# Interface chemistry of a minibinder against an ImmA/IrrE metallo-endopeptidase

## The sequences and the site

Target, an ImmA/IrrE family metallo-endopeptidase from Shouchella clausii: MIKIFTEEAVKSEVQEIVNHYKTHDVYKLCDYLQIKVLPSNLGKSKCLLQYYKAKPIFHVHQELKHKRFYVAYLLGHFFFNFAPEQMMAFNKIKKREASIFATELLLPDYILYPHLNTIKGKSAEEIANFFDLPTLAIRIKMKSVSDEKLHFIRH

Starting design, a 67-residue minibinder: HKLEELEKRLEKIKEKYQKLMEKSEKIAEEIIERGIDFDEALREIAKEIEKIEKEFEKVIDEMEEAQ

This is the structural model for those sequences.
């Protein structure tokens, strides 16, 4: 059985996590959760989720740009993935949920909105470089902002 | 019949994944308990996981097409 979370539910869960742990720093979150984050030479792979004694270990490629995003992505799988269905991380819907989780953790509204005038008219790649995030995160965030503007206008 | 064949393939993929996770946990034990650098073994596991992921996605796509 696959539980599917809406973008709004994922965003709300991120807010609860940040409020509970008093941080959006992925390395501090991993420390509080007793999750080891190890730099590793993974060849062509960007990250690897291991389990040892039912606890996750996050491997992030030592030369990877945007390491923070991939740690946040793996945290998304940690919070939203069912333990007995480890292969669910391969499911496209669950990958999307984890990407939304990582985006909302690293680029919340209070970080994005003060810079809207600065990034106006820039490409996704330029905005990604400005925030030090993958282009995927920018595409996710900009779609979310557009949907919220439409909702806010109707209220 | 097509869905039954795809379900058998999915079961085999799950068995490969389980065996790989058992191998992965033994490697993780060496890394955590003994402080040993196992980058080459981790690269092999990561490569095998990517192969399993591609097989899984292919089977799921074919199952969706068969419905």
């Amino acid at each position: 059985m696959i539980k599917i979370f809406t973008e709004e539910a994922v965003k709300s869960e991120v807010q609860e996590i940040v409020n509970h742990y008093k941080t959006h720093d992925v390395y501090k979150l991993c420390d509080y959760l007793q999750i080891k984050v190890l730099p590793s030479n993974l060849g062509k792979s960007k990250c690897l989720l291991q389990y040892y004694k039912a606890k996750p270990i996050f491997h992030v490629h030592q030369e990877l740009k945007h390491k923070r995003f991939y740690v946040a992505y793996l945290l998304g799988h940690f919070f939203f993935n069912f333990a007995p269905e480890q292969m669910m991380a391969f499911n496209k819907i669950k990958k999307r949920e984890a990407s939304i989780f990582a985006t909302e953790l690293l680029l919340p509204d209070y970080i994005l909105y003060p810079h809207l005038n600065t990034i106006k008219g820039k490409s996704a790649e330029e905005i990604a470089n400005f925030f030090d995030l993958p282009t995927l995160a920018i595409r996710i965030k900009m779609k979310s902002v557009s949907d919220e503007k439409l909702h806010f206008i109707r209220h | 019949h097509k869905l039954e064949e795809l379900e058998k393939r999915l079961e085999k993929i799950k068995e490969k994944y389980q065996k790989l996770m058992e191998k992965s946990e033994k490697i993780a034990e060496e890394i955590i308990e003994r402080g040993i650098d196992f980058d080459e073994a981790l690269r092999e596991i990561a490569k095998e996981i990517e192969k399993i992921e591609k097989e899984f996605e292919k089977v799921i796509d074919e199952m969706e097409e068969a419905q």

The binder lays two helices across the target. Helix 1 runs from target loop residues M87 and F90 to the strand carrying target Q50 and Y52. Helix 2 begins at the target's N41 loop, crosses target L48 and F90, and presents acidic side chains to target K92 and K95.

All structures and binding outcomes here are predicted, and none is measured. Each variant is made from the working design, the best so far. Residues belong to the binder unless labelled as the target's.

## The surface around target M87, F90 and K95

With E29N+E53Y+F56T, predicted binding is greatly weakened relative to the starting design. Originally, E29 rests against target Y52, E53 pairs with target K95, and F56 covers target M87 and F90. The variant has no reliable placement. Losing both a charge pair and an aromatic contact could explain this, although the mutations cannot be separated.

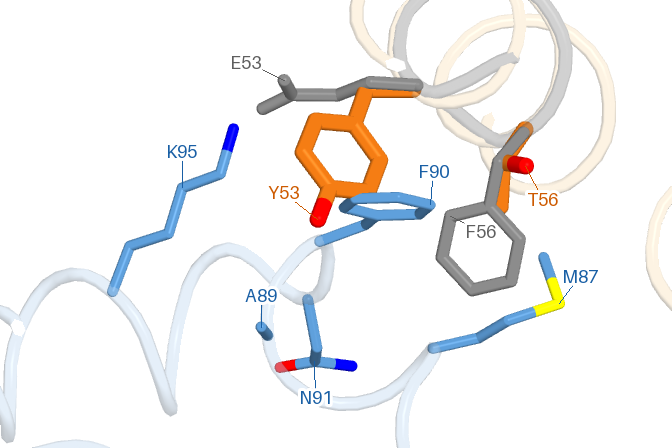
E53Y+F56T is laid onto the earlier design's pose near target M87, F90 and K95, with old side chains gray, new ones orange and target residues blue. Only one of the repeated predictions is pictured each time, with dashes for its possible hydrogen bonds; some don't hold up in repeat predictions, and the text doesn't count them.

Relative to the working design, E53S is predicted to bind worse. Serine still touches target F90, but the salt bridge to target K95 becomes a hydrogen bond. A neutral hydroxyl appears to be an inadequate replacement for a carboxylate beside this lysine.

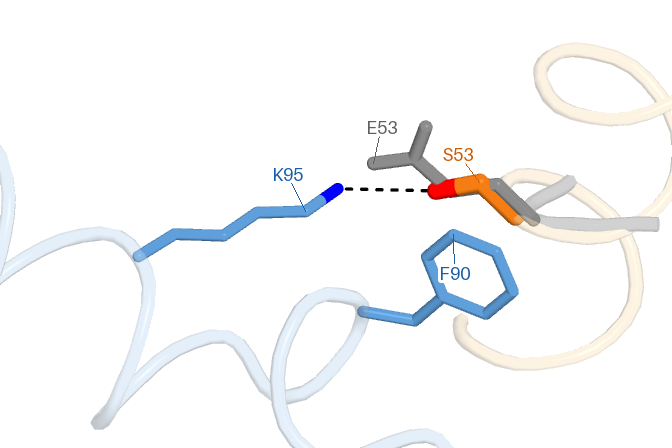
E53S is shown with target F90 and K95.

E57I is predicted to destabilize binding. Glutamate, one turn further along helix 2, also forms a salt bridge with target K95, whereas isoleucine only grazes target F90, K92 and K95. The mutation seems to surrender a polar interaction without gaining useful packing.

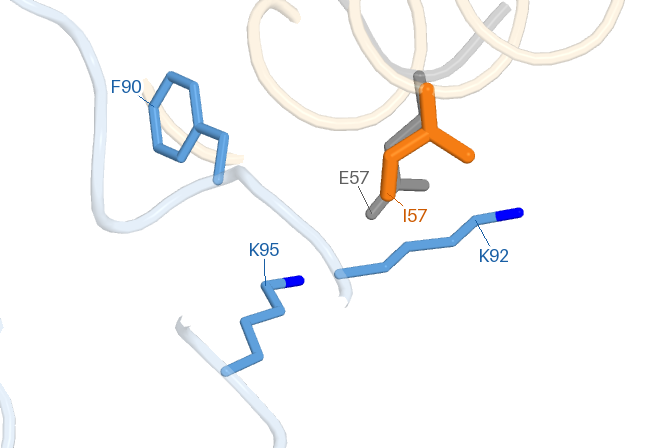
E57I is shown with target F90, K92 and K95.

The Y17F+L42F+D61N variant is modelled as a severely impaired binder. It removes the hydroxyl from a ring lying against target M87 and F90, enlarges the leucine touching target H59, and neutralizes the partner of target K92. No dependable complex emerges to show which change matters.

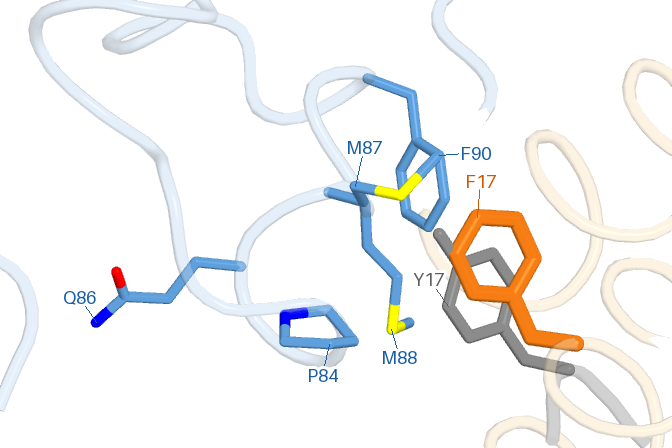
Y17F appears beside target M87, M88 and F90.

With I13G+I27Q+E50D, computed binding is much weaker than in the working design. Beforehand, I13 contacts target M87, I27 brushes target Q50, and E50 hydrogen-bonds to target S45. Glycine may loosen helix 1 and aspartate may fall short of the serine, but the variant's position is too uncertain to confirm either idea.

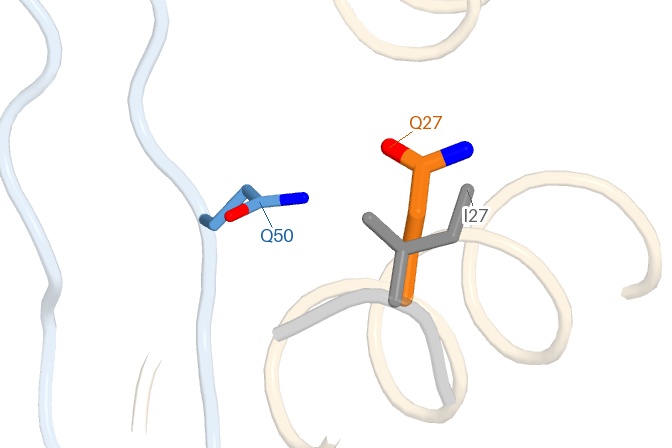
I27Q appears beside target Q50.

## The target's strands and N41 loop

Relative to the working design, D39L+K47Y+E57W is predicted to bind far worse. Leucine cannot reproduce the hydrogen bond from D39 to the backbone of target N41, nor tryptophan the salt bridge from E57 to target K95. These losses plausibly outweigh the change at K47, which only skims target S45, though the new contacts remain unresolved.

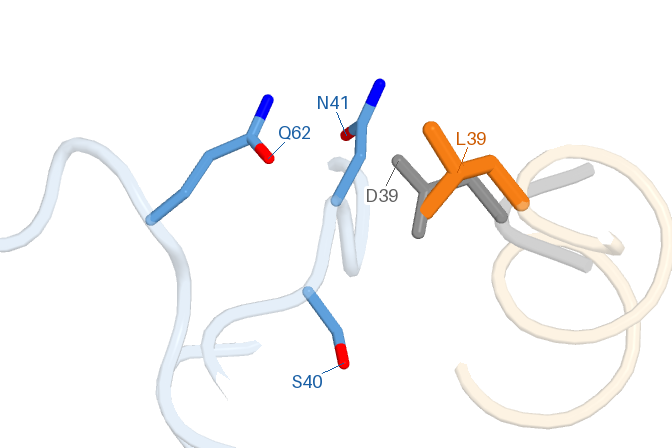
D39L is drawn with target S40, N41 and Q62.

E25L+E33R+L42V is expected to be strongly destabilizing for binding. In the working design both glutamates lie against target Y52, with E25 bonding to the backbone of target K53 and E33 pairing with its charge. Arginine could repel that lysine, and valine may not reach target H59 as L42 does. The variant finds no convincing orientation.

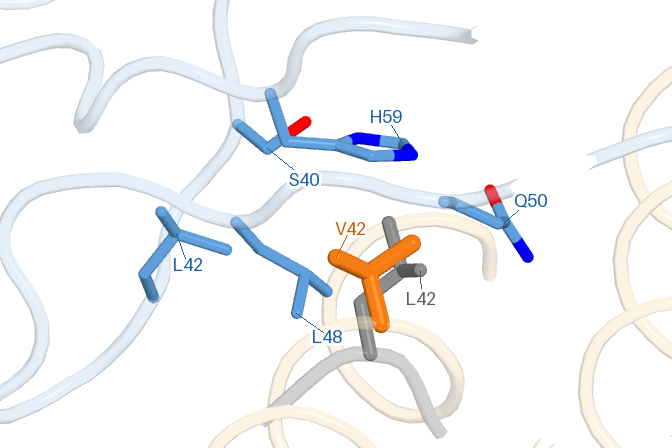
Binder mutation L42V is drawn with target L42, L48 and H59.

The S24T variant is a greatly impaired binder in the prediction. S24, on helix 1, hydrogen-bonds to target Q50 through both backbone and side chain. Threonine keeps the hydroxyl, yet this mutation alone leaves no well-defined complex. Its extra methyl group may crowd the site or turn the hydroxyl away.

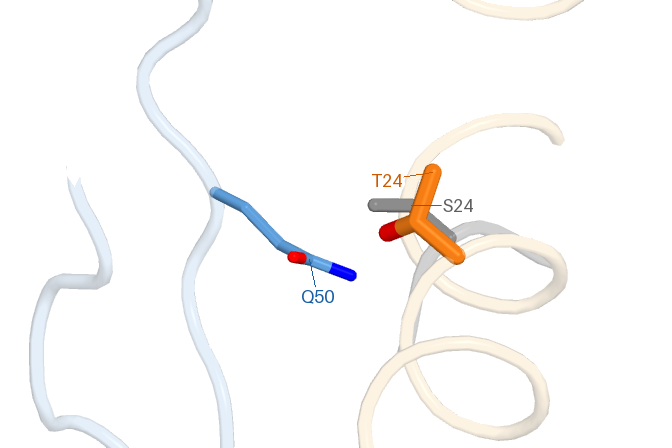
S24T is shown with target Q50.

With Y17V+D39R+D61I, modelled binding is sharply weakened. The mutations remove the ring against target M87 and F90, the aspartate bonded to target N41, and the charge paired with target K92. The binder cannot be placed reliably, perhaps because both ends of the interface are disturbed together.

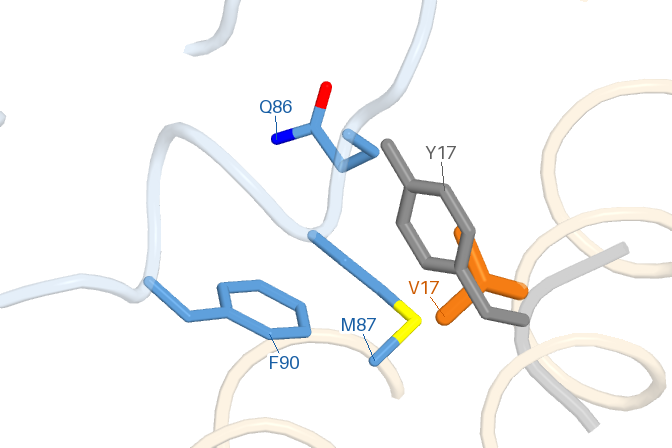
Y17V is shown with target Q86, M87 and F90.

Relative to the working design, A28I+E29D+I52L is expected to bind far worse. A28 nestles against target Q50 and Y52, E29 against the same tyrosine, and I52 against target F90. Isoleucine may be too bulky for the alanine's space, but without a trustworthy structure the two milder substitutions remain possible causes.

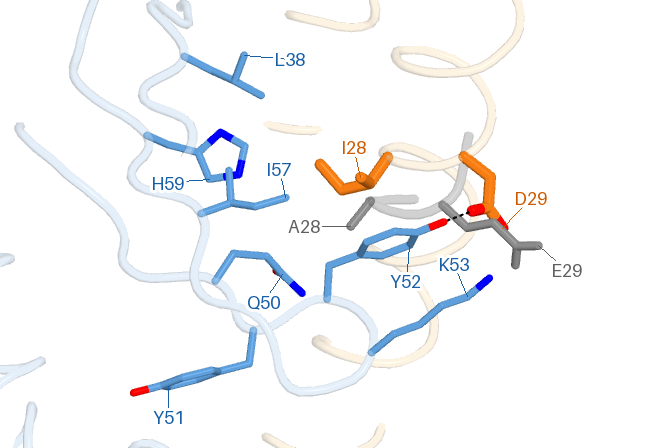
A28I+E29D appears beside target Q50, Y52 and I57.

M21L+I32W+R43S is predicted to be roughly neutral for binding. Tryptophan keeps the contacts of I32 with target K36, Y52 and I57 and adds target K55, while I31 gains target I57. L21 grazes target P84 and E85, where methionine has no steady partner. S43 retains target L42 but loses arginine's hold on target N41 and G43. The salt bridge from E33 to target K53 also disappears, as does some packing by A28 and I45. Gains and losses may cancel, and the starting sequence remains the working design.

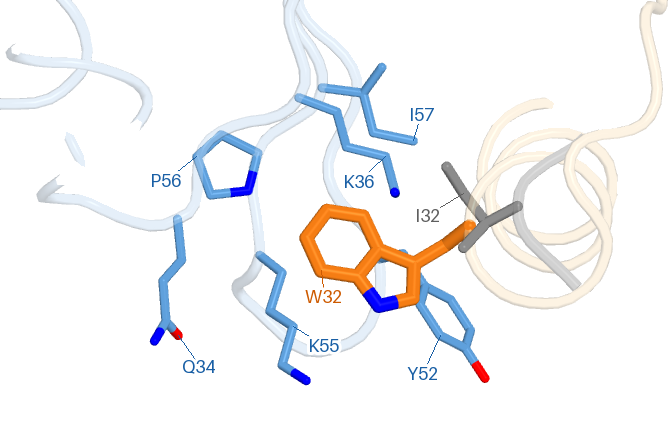
I32W appears among target K36, Y52, K55 and I57.

The S24Q variant is computed to be a much poorer binder. Glutamine can form hydrogen bonds, but putting it in place of the serine bonded to target Q50 yields no credible complex. Together with S24T, this suggests that small size and exact geometry matter here, beyond polarity alone.

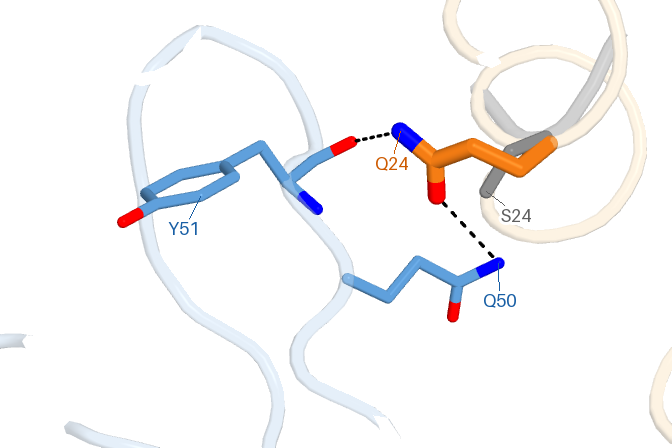
S24Q is drawn with target Q50 and Y51.

## The face spanning target L48 and the M87 to N91 loop

With E53N, predicted binding is weakened relative to the working design. Asparagine stays against target F90 but loses the salt bridge to target K95. That lysine also exchanges E57 for E50 as a partner, and I49 leaves target F90. New packing by L42 on target L48 and F56 on target I2 apparently cannot compensate. As with serine, the likely deficit is glutamate's charge and reach.

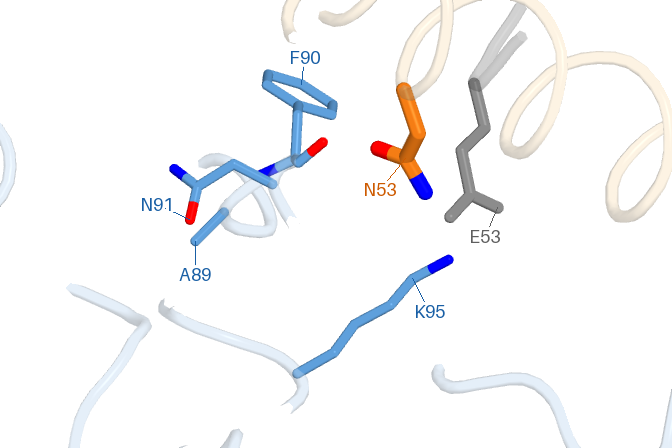
E53N is drawn with target F90, N91 and K95.

Relative to the working design, A46L+I49Q+E57D is predicted to bind better. Where alanine scarcely reaches target S45 and L48, leucine settles against both and against target L42, plausibly filling spare room. Q49 gives up most of isoleucine's contact with target F90. D57 trades the salt bridge with target K95 for packing against target N91 and K92 and a hydrogen bond to the latter's backbone, so that bridge appears replaceable. Elsewhere, Y17 shifts from target F90 to target M88, and R43 loses some loop packing. No single mutation can be credited, and all three enter the working design.

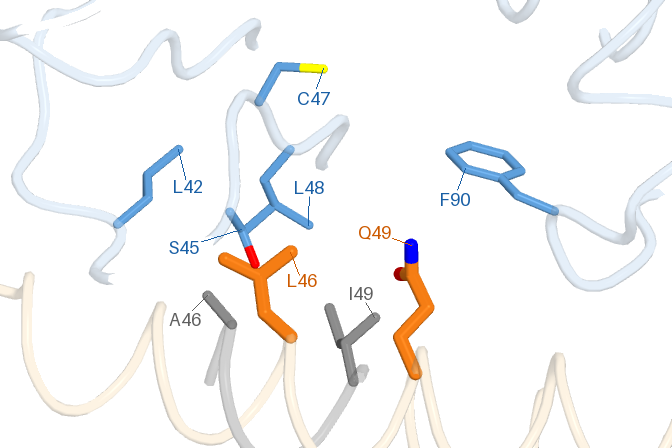
A46L+I49Q is shown with target L42, S45, L48 and F90.

F56Y is expected to be about neutral for binding. In the updated working design, F56 lies against target I2, M88 and N91. Tyrosine exchanges target M88 for target M87, and Q49 moves against target F90. The added hydroxyl brings no evident benefit, and the mutation is not kept.

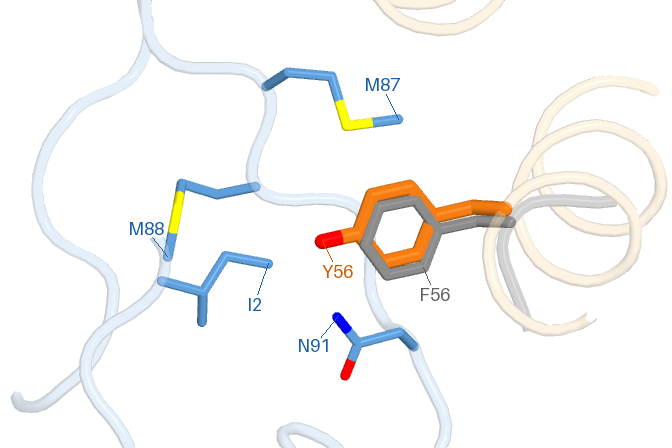
F56Y is shown with target I2, M87, M88 and N91.

The F56I variant is modelled as an improved binder. Isoleucine keeps target N91 and contacts target M87 in place of target I2 and M88. One turn away, I60 now packs against target I2, N91 and I93, although distant A28 loses target Y52. A smaller hydrophobic side chain may let this end of helix 2 sit more snugly. F56I joins the working design.

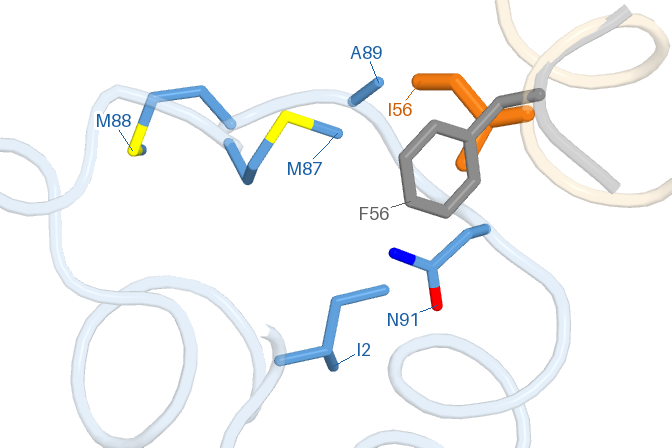
F56I appears among target I2, M87, M88 and N91.

With Y17N+Q49I+K54A, computed binding is essentially unchanged. Y17 covers target M88 and A89 and hydrogen-bonds to their backbone, whereas asparagine bonds to the backbone of target Q86 and M88 and touches target M87. The restored I49 meets target M88 and A89, and M21 and S24 also gain target M88, perhaps making up for the missing ring. Position 54 has no steady contact in either form. These mutations are not carried forward.

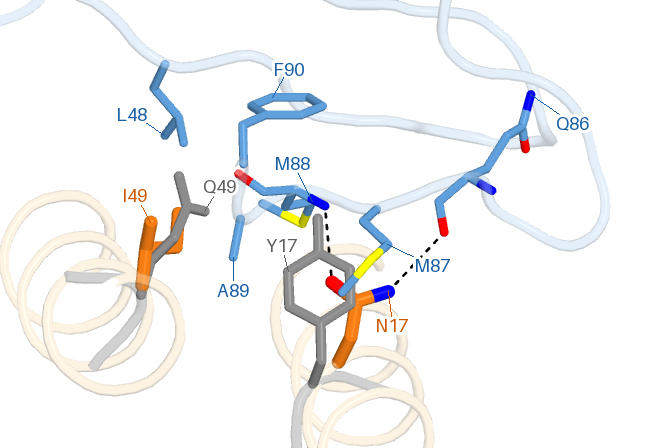
Y17N+Q49I appears beside target Q86, M87, M88 and A89.

Relative to the working design, M21Q is expected to bind about the same. Neither side chain at this helix 1 position engages the target consistently, which may explain why added polarity is tolerated. Methionine stays.

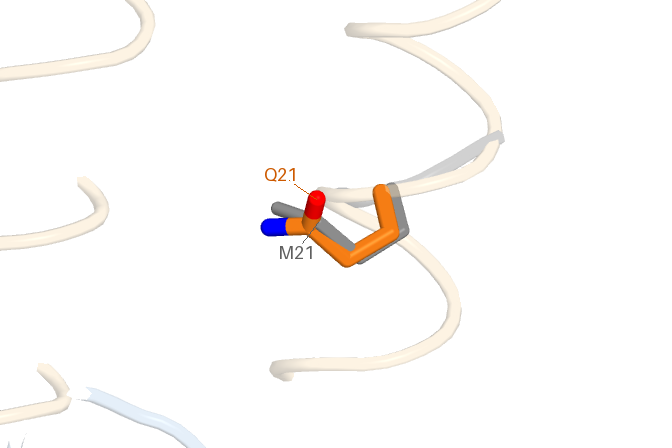
M21Q is shown with no target residue close enough to be drawn.

I45L is predicted to be approximately neutral for binding. Isoleucine only brushes target L48, and leucine is similarly peripheral to target L48 and Q50. R43 regains target G43, but exchanging similar hydrophobic side chains here seems to matter little, and the mutation is not adopted.

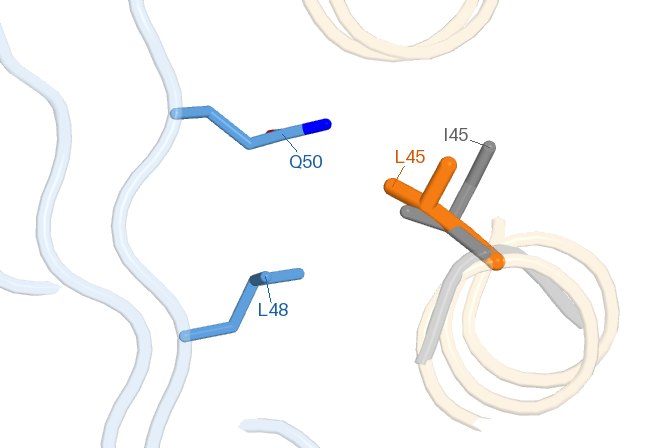
I45L is drawn with target L48 and Q50.

## The complete interface

The best design overall carries A46L+I49Q+F56I+E57D. Its interface is modelled with confidence, and it is predicted to bind far better than the starting design.

Final design: HKLEELEKRLEKIKEKYQKLMEKSEKIAEEIIERGIDFDEALREILKEQEKIEKEIDKVIDEMEEAQ

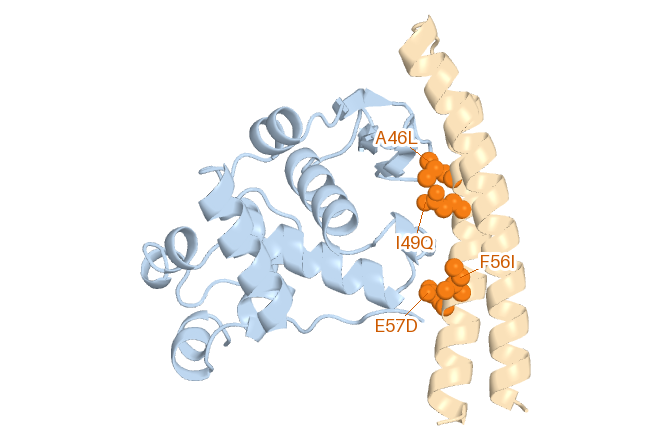
The final complex shows the target in pale blue and the binder in pale orange, with side chains that differ from the start as orange spheres.

On helix 1, the predictions favor serine at position 24 against target Q50, with a small A28 nearby and E25, E29 and E33 around target Y52. Position 32 suits a hydrophobic side chain against target K36, Y52 and I57. At position 17, tyrosine bonds to the target's loop backbone, a role asparagine can fill alongside other mutations.

On helix 2, they favor D39 and R43 bonding to the backbone of target N41, and leucines at positions 42 and 46 against target L42 and L48. Further along, isoleucines at 56 and 60 pack around target N91, while E53, D57 and D61 present acidic groups near target K92 and K95. Support for L46 and D57 comes only from their combination with Q49.

The clearest changes to avoid, according to the predictions, are enlarging S24, replacing E53 with a short neutral residue, and putting a hydrophobic residue such as isoleucine at position 57. The substitutions examined at peripheral positions 21 and 45 offer little expected gain.